The target is a DUF6314 domain-containing protein from Paracoccaceae, possibly a single domain of it.

Target sequence: MTPEHIADFAGRWQLSRRIDDAQAGQVLTFDGLCEIAQTKDGGDWLYREEGHMTLPDGGRMAGTRQYLWRQVGQTIAVFFEDGRFFHDFALEPSVSADHWCDPDQYAVSYDFEDWPNWSATWTVKGPRKDYVMATKFAKFLEK

Starting nanobody, numbered sequentially along the chain: DVQLVESGGGLVQPGGSLRLSCAASESLLSLGNLAWYRQGPGEQRELVAVIDSDGMENYADSVKGRFTISRDNAKNMVYLLMSNLRPEDTAVYYCNRLGRGPWGQGTQVTVSS

Modelled complex:
């Protein structure tokens, strides 16, 4: 089974992220929670991350991230907090897309085949960037 | 070489606010992670805040809730808005690509009554 509607993402998710930065020769990780909830007005959905980044030397930093999500037909459109379009993805068991953002090439893949566990992987290459960012989501269990 | 030039430091009273600026010689969108560090007298340089190219903000626990990192991509500027300043925030502040490349001269922030 796989998600068929934006509401299937509702709730809290345990988030685990690894960033392999080949240009810096470093690995960063991030662990925390993600909450996806429809705004009070019944419009867009708020995607919010909160947690800690772990640096290569073991140092930790508190971090947050926020997007707006909107279902358009069989796709989820993702917007930055200020309303600029970021990307979209189809609600299929596995989906990939390329995005050119001069001078960088972005590629994303989403994997919903083990739903409700799901993942997103970004591969980014450019003159000053060369990293892979993999994020895994698991349904948050209150216990 | 990417050049990052810090400015906006100064003398401020405890509880005061100050905004630091970092001018980049290349587009911020192309640079990846940008960070503010600080170094107090006789101390090692420590990471204060990080902003990634997608706008994710990360803060050291000692400054979370008081400092805000931001960027203006059109102006190629990174900012550090510091609020509710304390004497222990006294340091030279540096803008850097998360420890990569040369360090600038920094900008001095002094919090004193």

Every structure and every effect on binding described here comes from prediction, with nothing measured.

The first mutant, D52G with D54N in CDR2, scores far below the starting design. Binder Asp52 forms a salt bridge with target Arg65, while Asp54 grazes the target's Tyr67, Phe80 and Phe86. With both negative charges removed, the nanobody cannot be placed reliably.

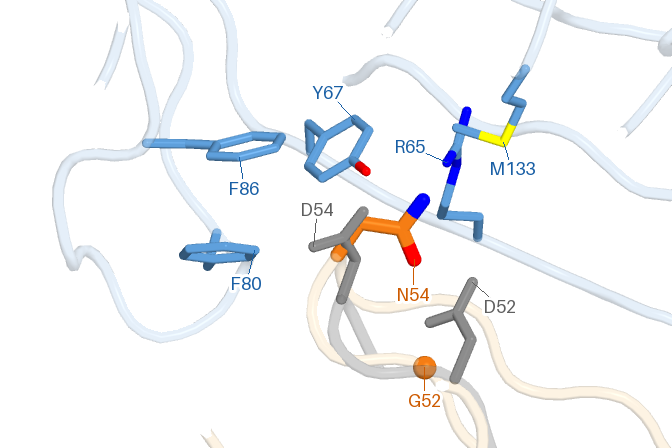
D52G and D54N near target Arg65, Tyr67 and Phe80, with old side chains in gray, new ones in orange and target residues in blue. The close-ups each come from a single predicted structure, whose polar contacts are dashed; the text follows the consensus of the predictions, so the two can differ.

S53D, also in CDR2, is favored by the calculation. The serine only brushes target Tyr106, Lys129 and Tyr131, whereas the aspartate hydrogen-bonds to both tyrosines and pairs with the lysine. Two hydroxyls and a positive charge plausibly make a good site for a carboxylate. Binder Asp54 also replaces Asp52 as the partner of target Arg65. This mutant becomes the baseline.

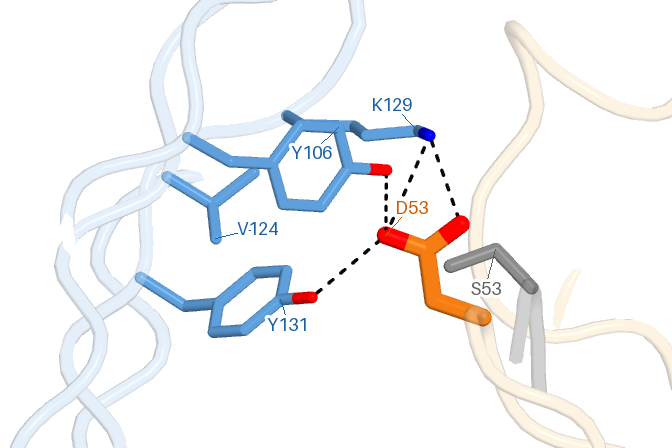
S53D with target Tyr106, Lys129 and Tyr131.

With E57Q in CDR2 and R97Y in CDR3, the modelled interface deteriorates. Gln57 keeps the backbone hydrogen bond to target Thr64. Tyr97 removes a positive charge from beside target Arg128 but makes little contact, and binder Val2, Asp53 and Asp54 each lose some packing. The effects of the two mutations cannot be separated.

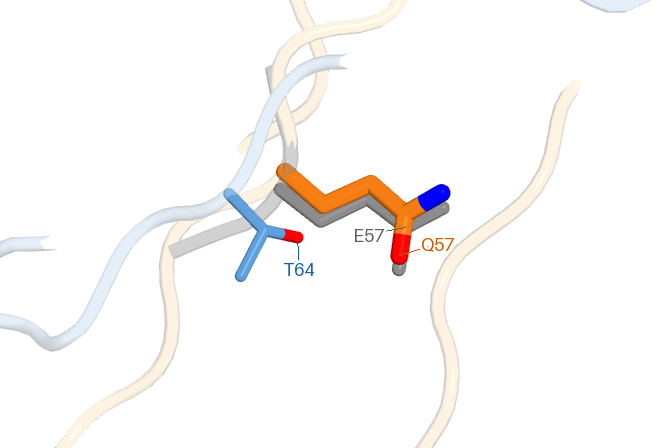
E57Q beside target Thr64.

M56L in CDR2 is predicted to destabilize the complex severely. The methionine lies against target Phe30, Gly63, Thr64 and Arg65, and leucine retains all but Gly63. Its branched shape may fit this surface poorly, although the contacts do not explain so large a drop.

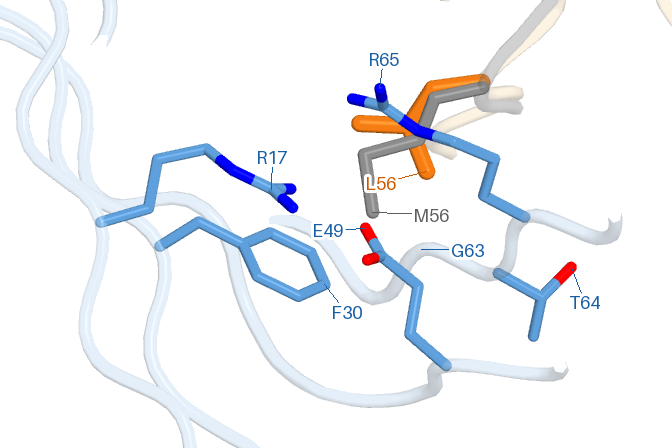
M56L with target Phe30, Gly63, Thr64 and Arg65.

D53K is strongly disfavored. It replaces the binder aspartate that engages target Tyr106, Tyr131 and Lys129, and no dependable binding geometry emerges. The likely cause is a positive charge facing Lys129, together with the loss of a hydrogen-bond acceptor.

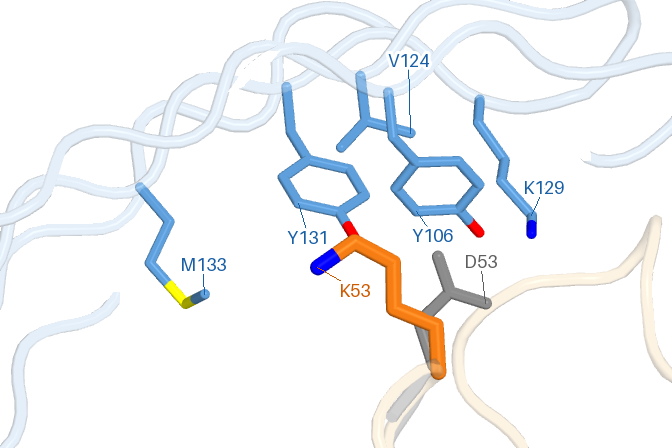
D53K overlaid on the baseline's pose, with target Tyr106, Lys129 and Tyr131.

Pairing S30R in CDR1 with N58D in CDR2 scores far below the baseline. Binder Ser30 rests against target Pro103, and Asn58 against target Met53, Met61 and Gly63. The mutant's placement is uncertain. Burying an acid among methionines could be costly, but the bulky arginine may equally be responsible.

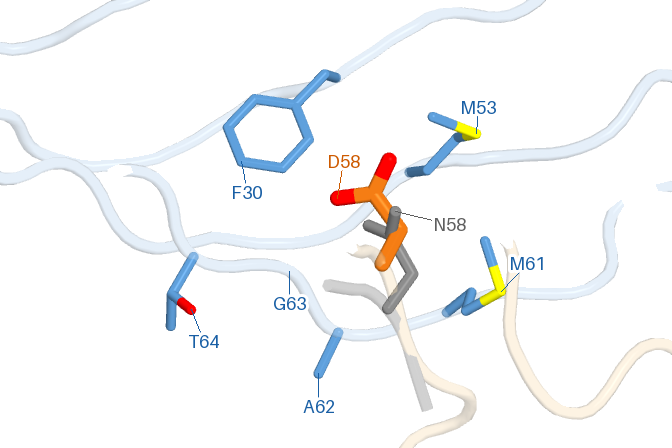
N58D with target Met53, Met61 and Gly63.

L29A in CDR1 with N58A is predicted to stabilize the complex. Ala29 preserves the backbone hydrogen bond to target Lys129. Ala58 touches the methionine patch only lightly, and removing a polar amide may suit that greasy surface. Binder Val50 now reaches target Met53, Asp54 gains a backbone hydrogen bond to target Tyr67, and the Arg65 salt bridge returns to binder Asp52. Both alanines are carried forward.

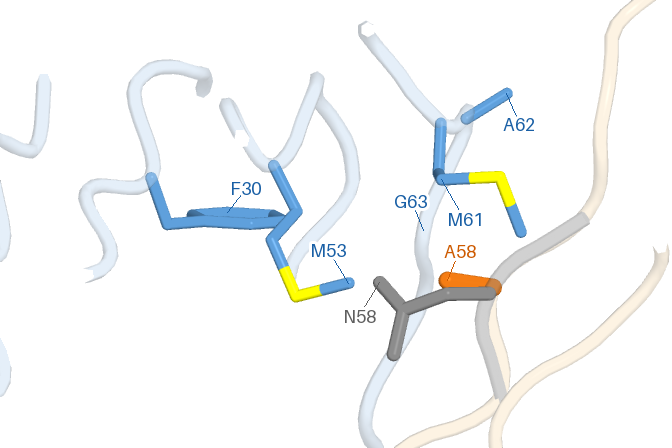
N58A with target Met53, Met61, Ala62 and Gly63.

E57M with L98F in CDR3 scores level with the baseline. Met57 still bonds to target Thr64 through its backbone. Phe98 sits more firmly against target Leu28 than the leucine does, but binder Val50 and Arg100 lose contacts. Neither mutation is kept.

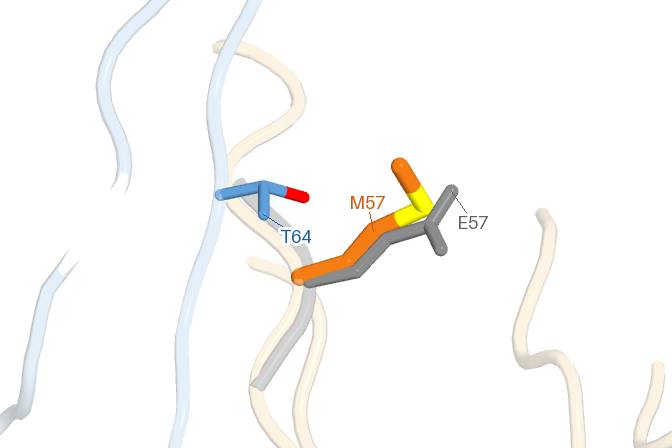
E57M beside target Thr64.

The calculation disfavors R97S. Despite their like charges, binder Arg97 lies against target Arg128 and hydrogen-bonds to its backbone in this baseline. Serine makes no lasting contact, and binder Val50 slips from target Met53. Relieving the apparent repulsion brings no net benefit.

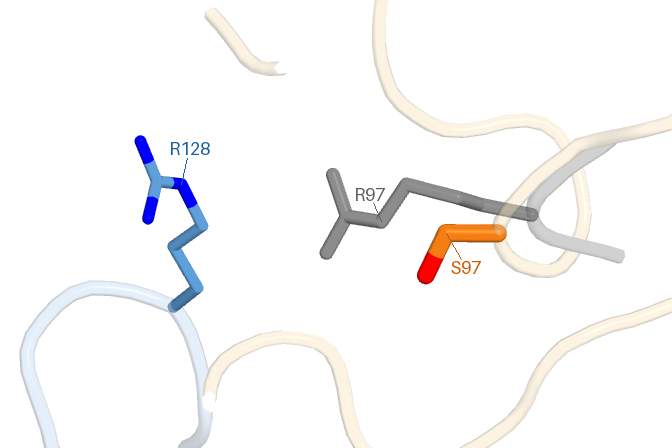
R97S beside target Arg128.

The modelled interface improves with D52F and M56F. Phe52 gives up the salt bridge to target Arg65 and meets target Ile19, while binder Asp54 takes over the charge pair. Met56 in this baseline packs only against target Arg65, but Phe56 also covers Phe30, Met53, Gly63 and Thr64. Flat rings probably suit this largely nonpolar strand surface. The pair joins the baseline, with neither mutation tested alone.

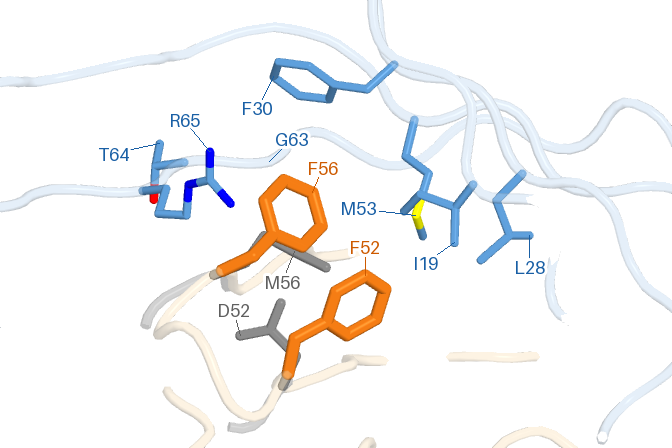
D52F and M56F with target Ile19, Phe30, Met53 and Arg65.

G32F in CDR1 scores above the baseline. The glycine hardly reaches target Lys129, whereas the ring nestles against target Ile19, Asp21, Tyr131 and Met133, apparently filling vacant space. Binder Glu26 and Leu31 also close in on target Arg128. Phe32 is retained.

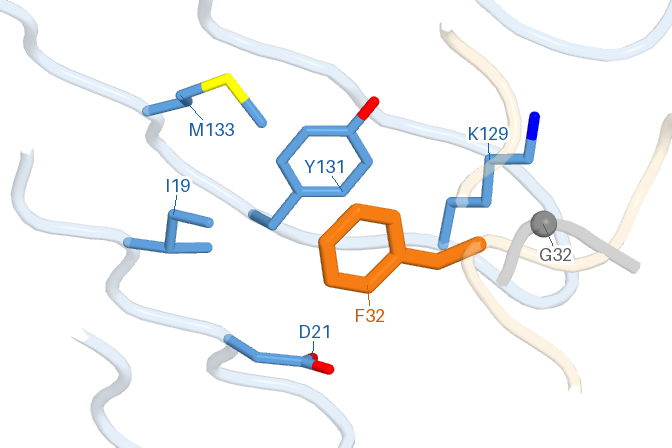
G32F with target Ile19, Asp21, Tyr131 and Met133.

F32V with G55P in CDR2 is predicted to destabilize the complex. Of the ring's partners on the target, valine keeps only Tyr131, though it adds Lys129. Pro55 reaches target Phe80, where glycine only skims Thr64 and Arg65. The lost aromatic coverage is a plausible cause, but proline may also strain the loop.

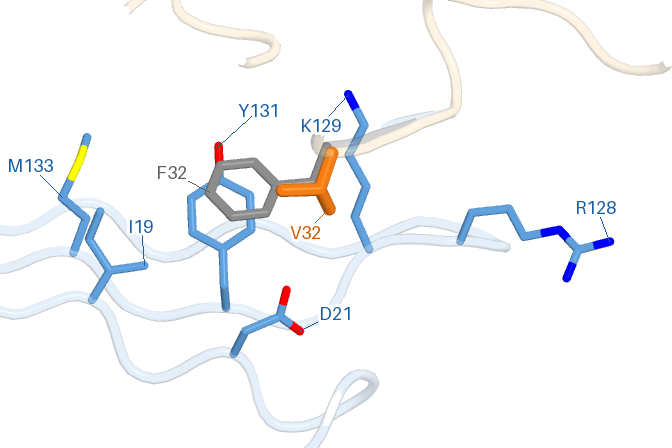
F32V with target Ile19, Lys129, Tyr131 and Met133.

R100K in CDR3 leaves the modelled interface about as good as before. Both side chains lie along target loop residues Gln23 and Ala24. The lysine adds a hydrogen bond to the Gln23 backbone without a clear gain, so the arginine stays.

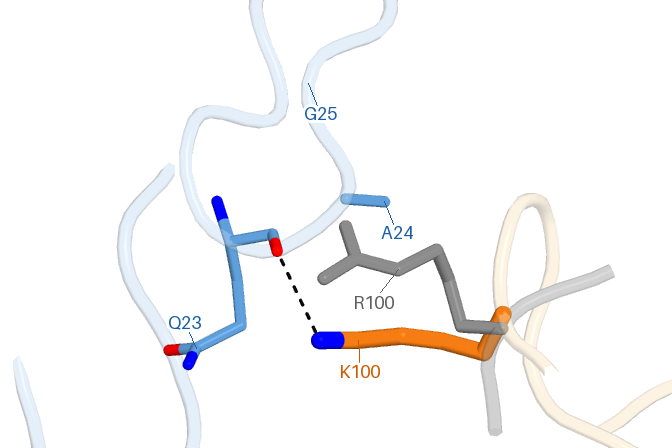
R100K with target Gln23 and Ala24.

L98I with R100N is neither favored nor disfavored. Ile98 maintains the backbone hydrogen bond to target Gln26, while Asn100 lets go of target Gln23 and Ala24. That loop contact seems to contribute little, and the baseline stands.

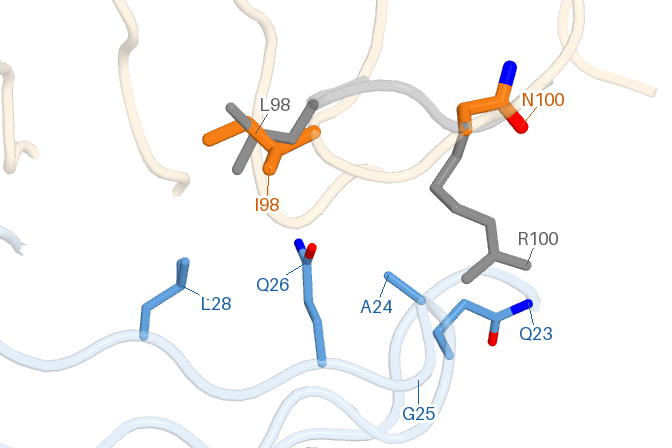
L98I and R100N with target Gln23, Ala24 and Gln26.

F52Y with E57Y scores about the same as the baseline and is not adopted. Of the target residues now touching Phe52, Tyr52 keeps Met53 but loses Ile19. Tyr57 adds side-chain contact to its backbone bond with target Thr64, while binder Leu98 loses its bond to target Gln26. Gains and losses may cancel.

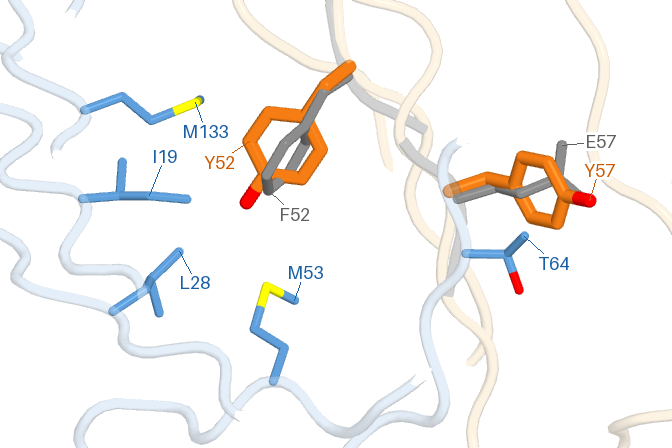
F52Y and E57Y with target Ile19, Met53 and Thr64.

Combining E57Y with R100G makes no appreciable difference to the prediction. Tyr57 again leans on target Thr64, and Gly100 abandons target Gln23 and Ala24. Both binder positions appear tolerant, and the baseline is unchanged.

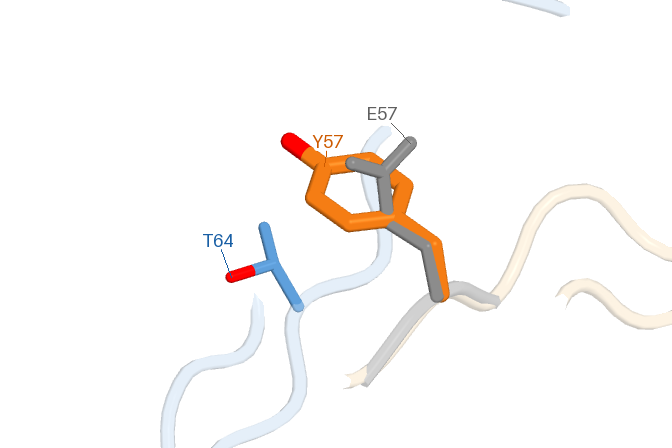
E57Y beside target Thr64.

With E26R in CDR1 and G55M, the modelled interface deteriorates sharply. Arg26 turns a salt bridge with target Arg128 into a meeting of like charges. Met55 reaches target Phe86, Tyr106, Trp122 and Met133 and forms backbone hydrogen bonds to Arg65 and Tyr67, but binder Asp54 loses its salt bridge and Phe52 leaves target Ile19. Charge reversal, a displaced CDR2 or both may outweigh the new contacts.

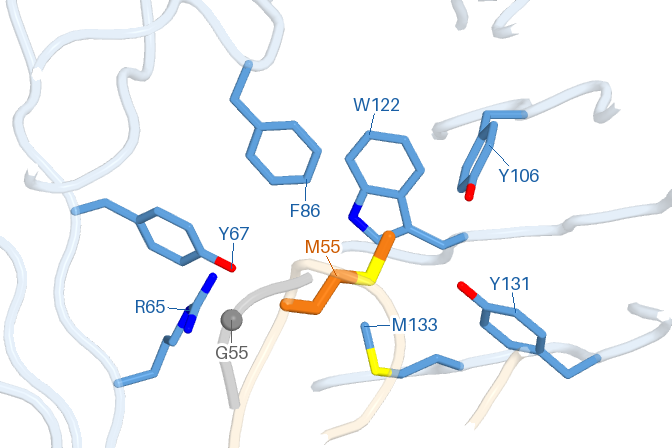
G55M with target Arg65, Tyr67, Phe86, Tyr106, Trp122 and Met133.

R97K scores on a par with the baseline and is not kept. Binder Arg97 sits near target Arg128, while the lysine has no persistent target contact. Since serine is disfavored here, length or positive charge may matter more than direct contact, perhaps by supporting CDR3.

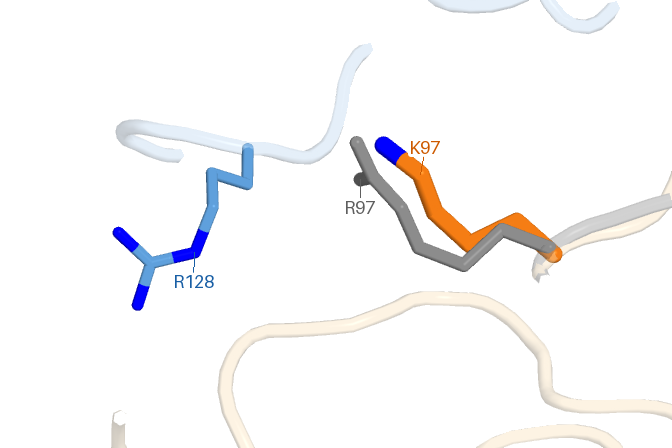
R97K beside target Arg128.

The best design carries L29A, G32F, D52F, S53D, M56F and N58A. It scores far above the starting nanobody, and its interface is predicted with confidence.

Final sequence: DVQLVESGGGLVQPGGSLRLSCAASESLASLFNLAWYRQGPGEQRELVAVIFDDGFEAYADSVKGRFTISRDNAKNMVYLLMSNLRPEDTAVYYCNRLGRGPWGQGTQVTVSS

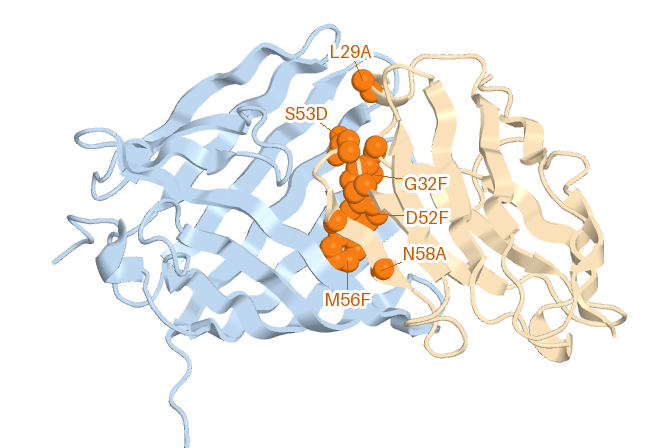
The whole final complex, with the target in pale blue, the binder in pale orange and side chains that differ from the start as orange spheres.

Against this target, the predictions favor aromatic coverage of the strands, flanked by acids that meet its positive residues. The clearest individual gains are binder Asp53, facing target Tyr106, Lys129 and Tyr131, and binder Phe32, covering target Ile19, Tyr131 and Met133. Binder Phe52 and Phe56 are favored together over the target's Ile19, Phe30 and Met53, as is a small Ala58 by target Met61 when accompanied by Ala29. The best model also pairs binder Glu26 with target Arg128 and binder Asp54 with target Arg65.

Binder positions 29, 57, 59 and 98 hydrogen-bond to the target through their backbones. Positions 57, 98 and 100 accept varied side chains, while 97 appears to prefer arginine or lysine.

The calculations argue against Lys53, Leu56 and Ser97 in the binder. With less certainty, because these changes come in pairs, they also discourage stripping the acids from 52 and 54 together, shrinking Phe32, replacing Gly55 with proline or methionine, and introducing Arg26, Arg30 or Asp58.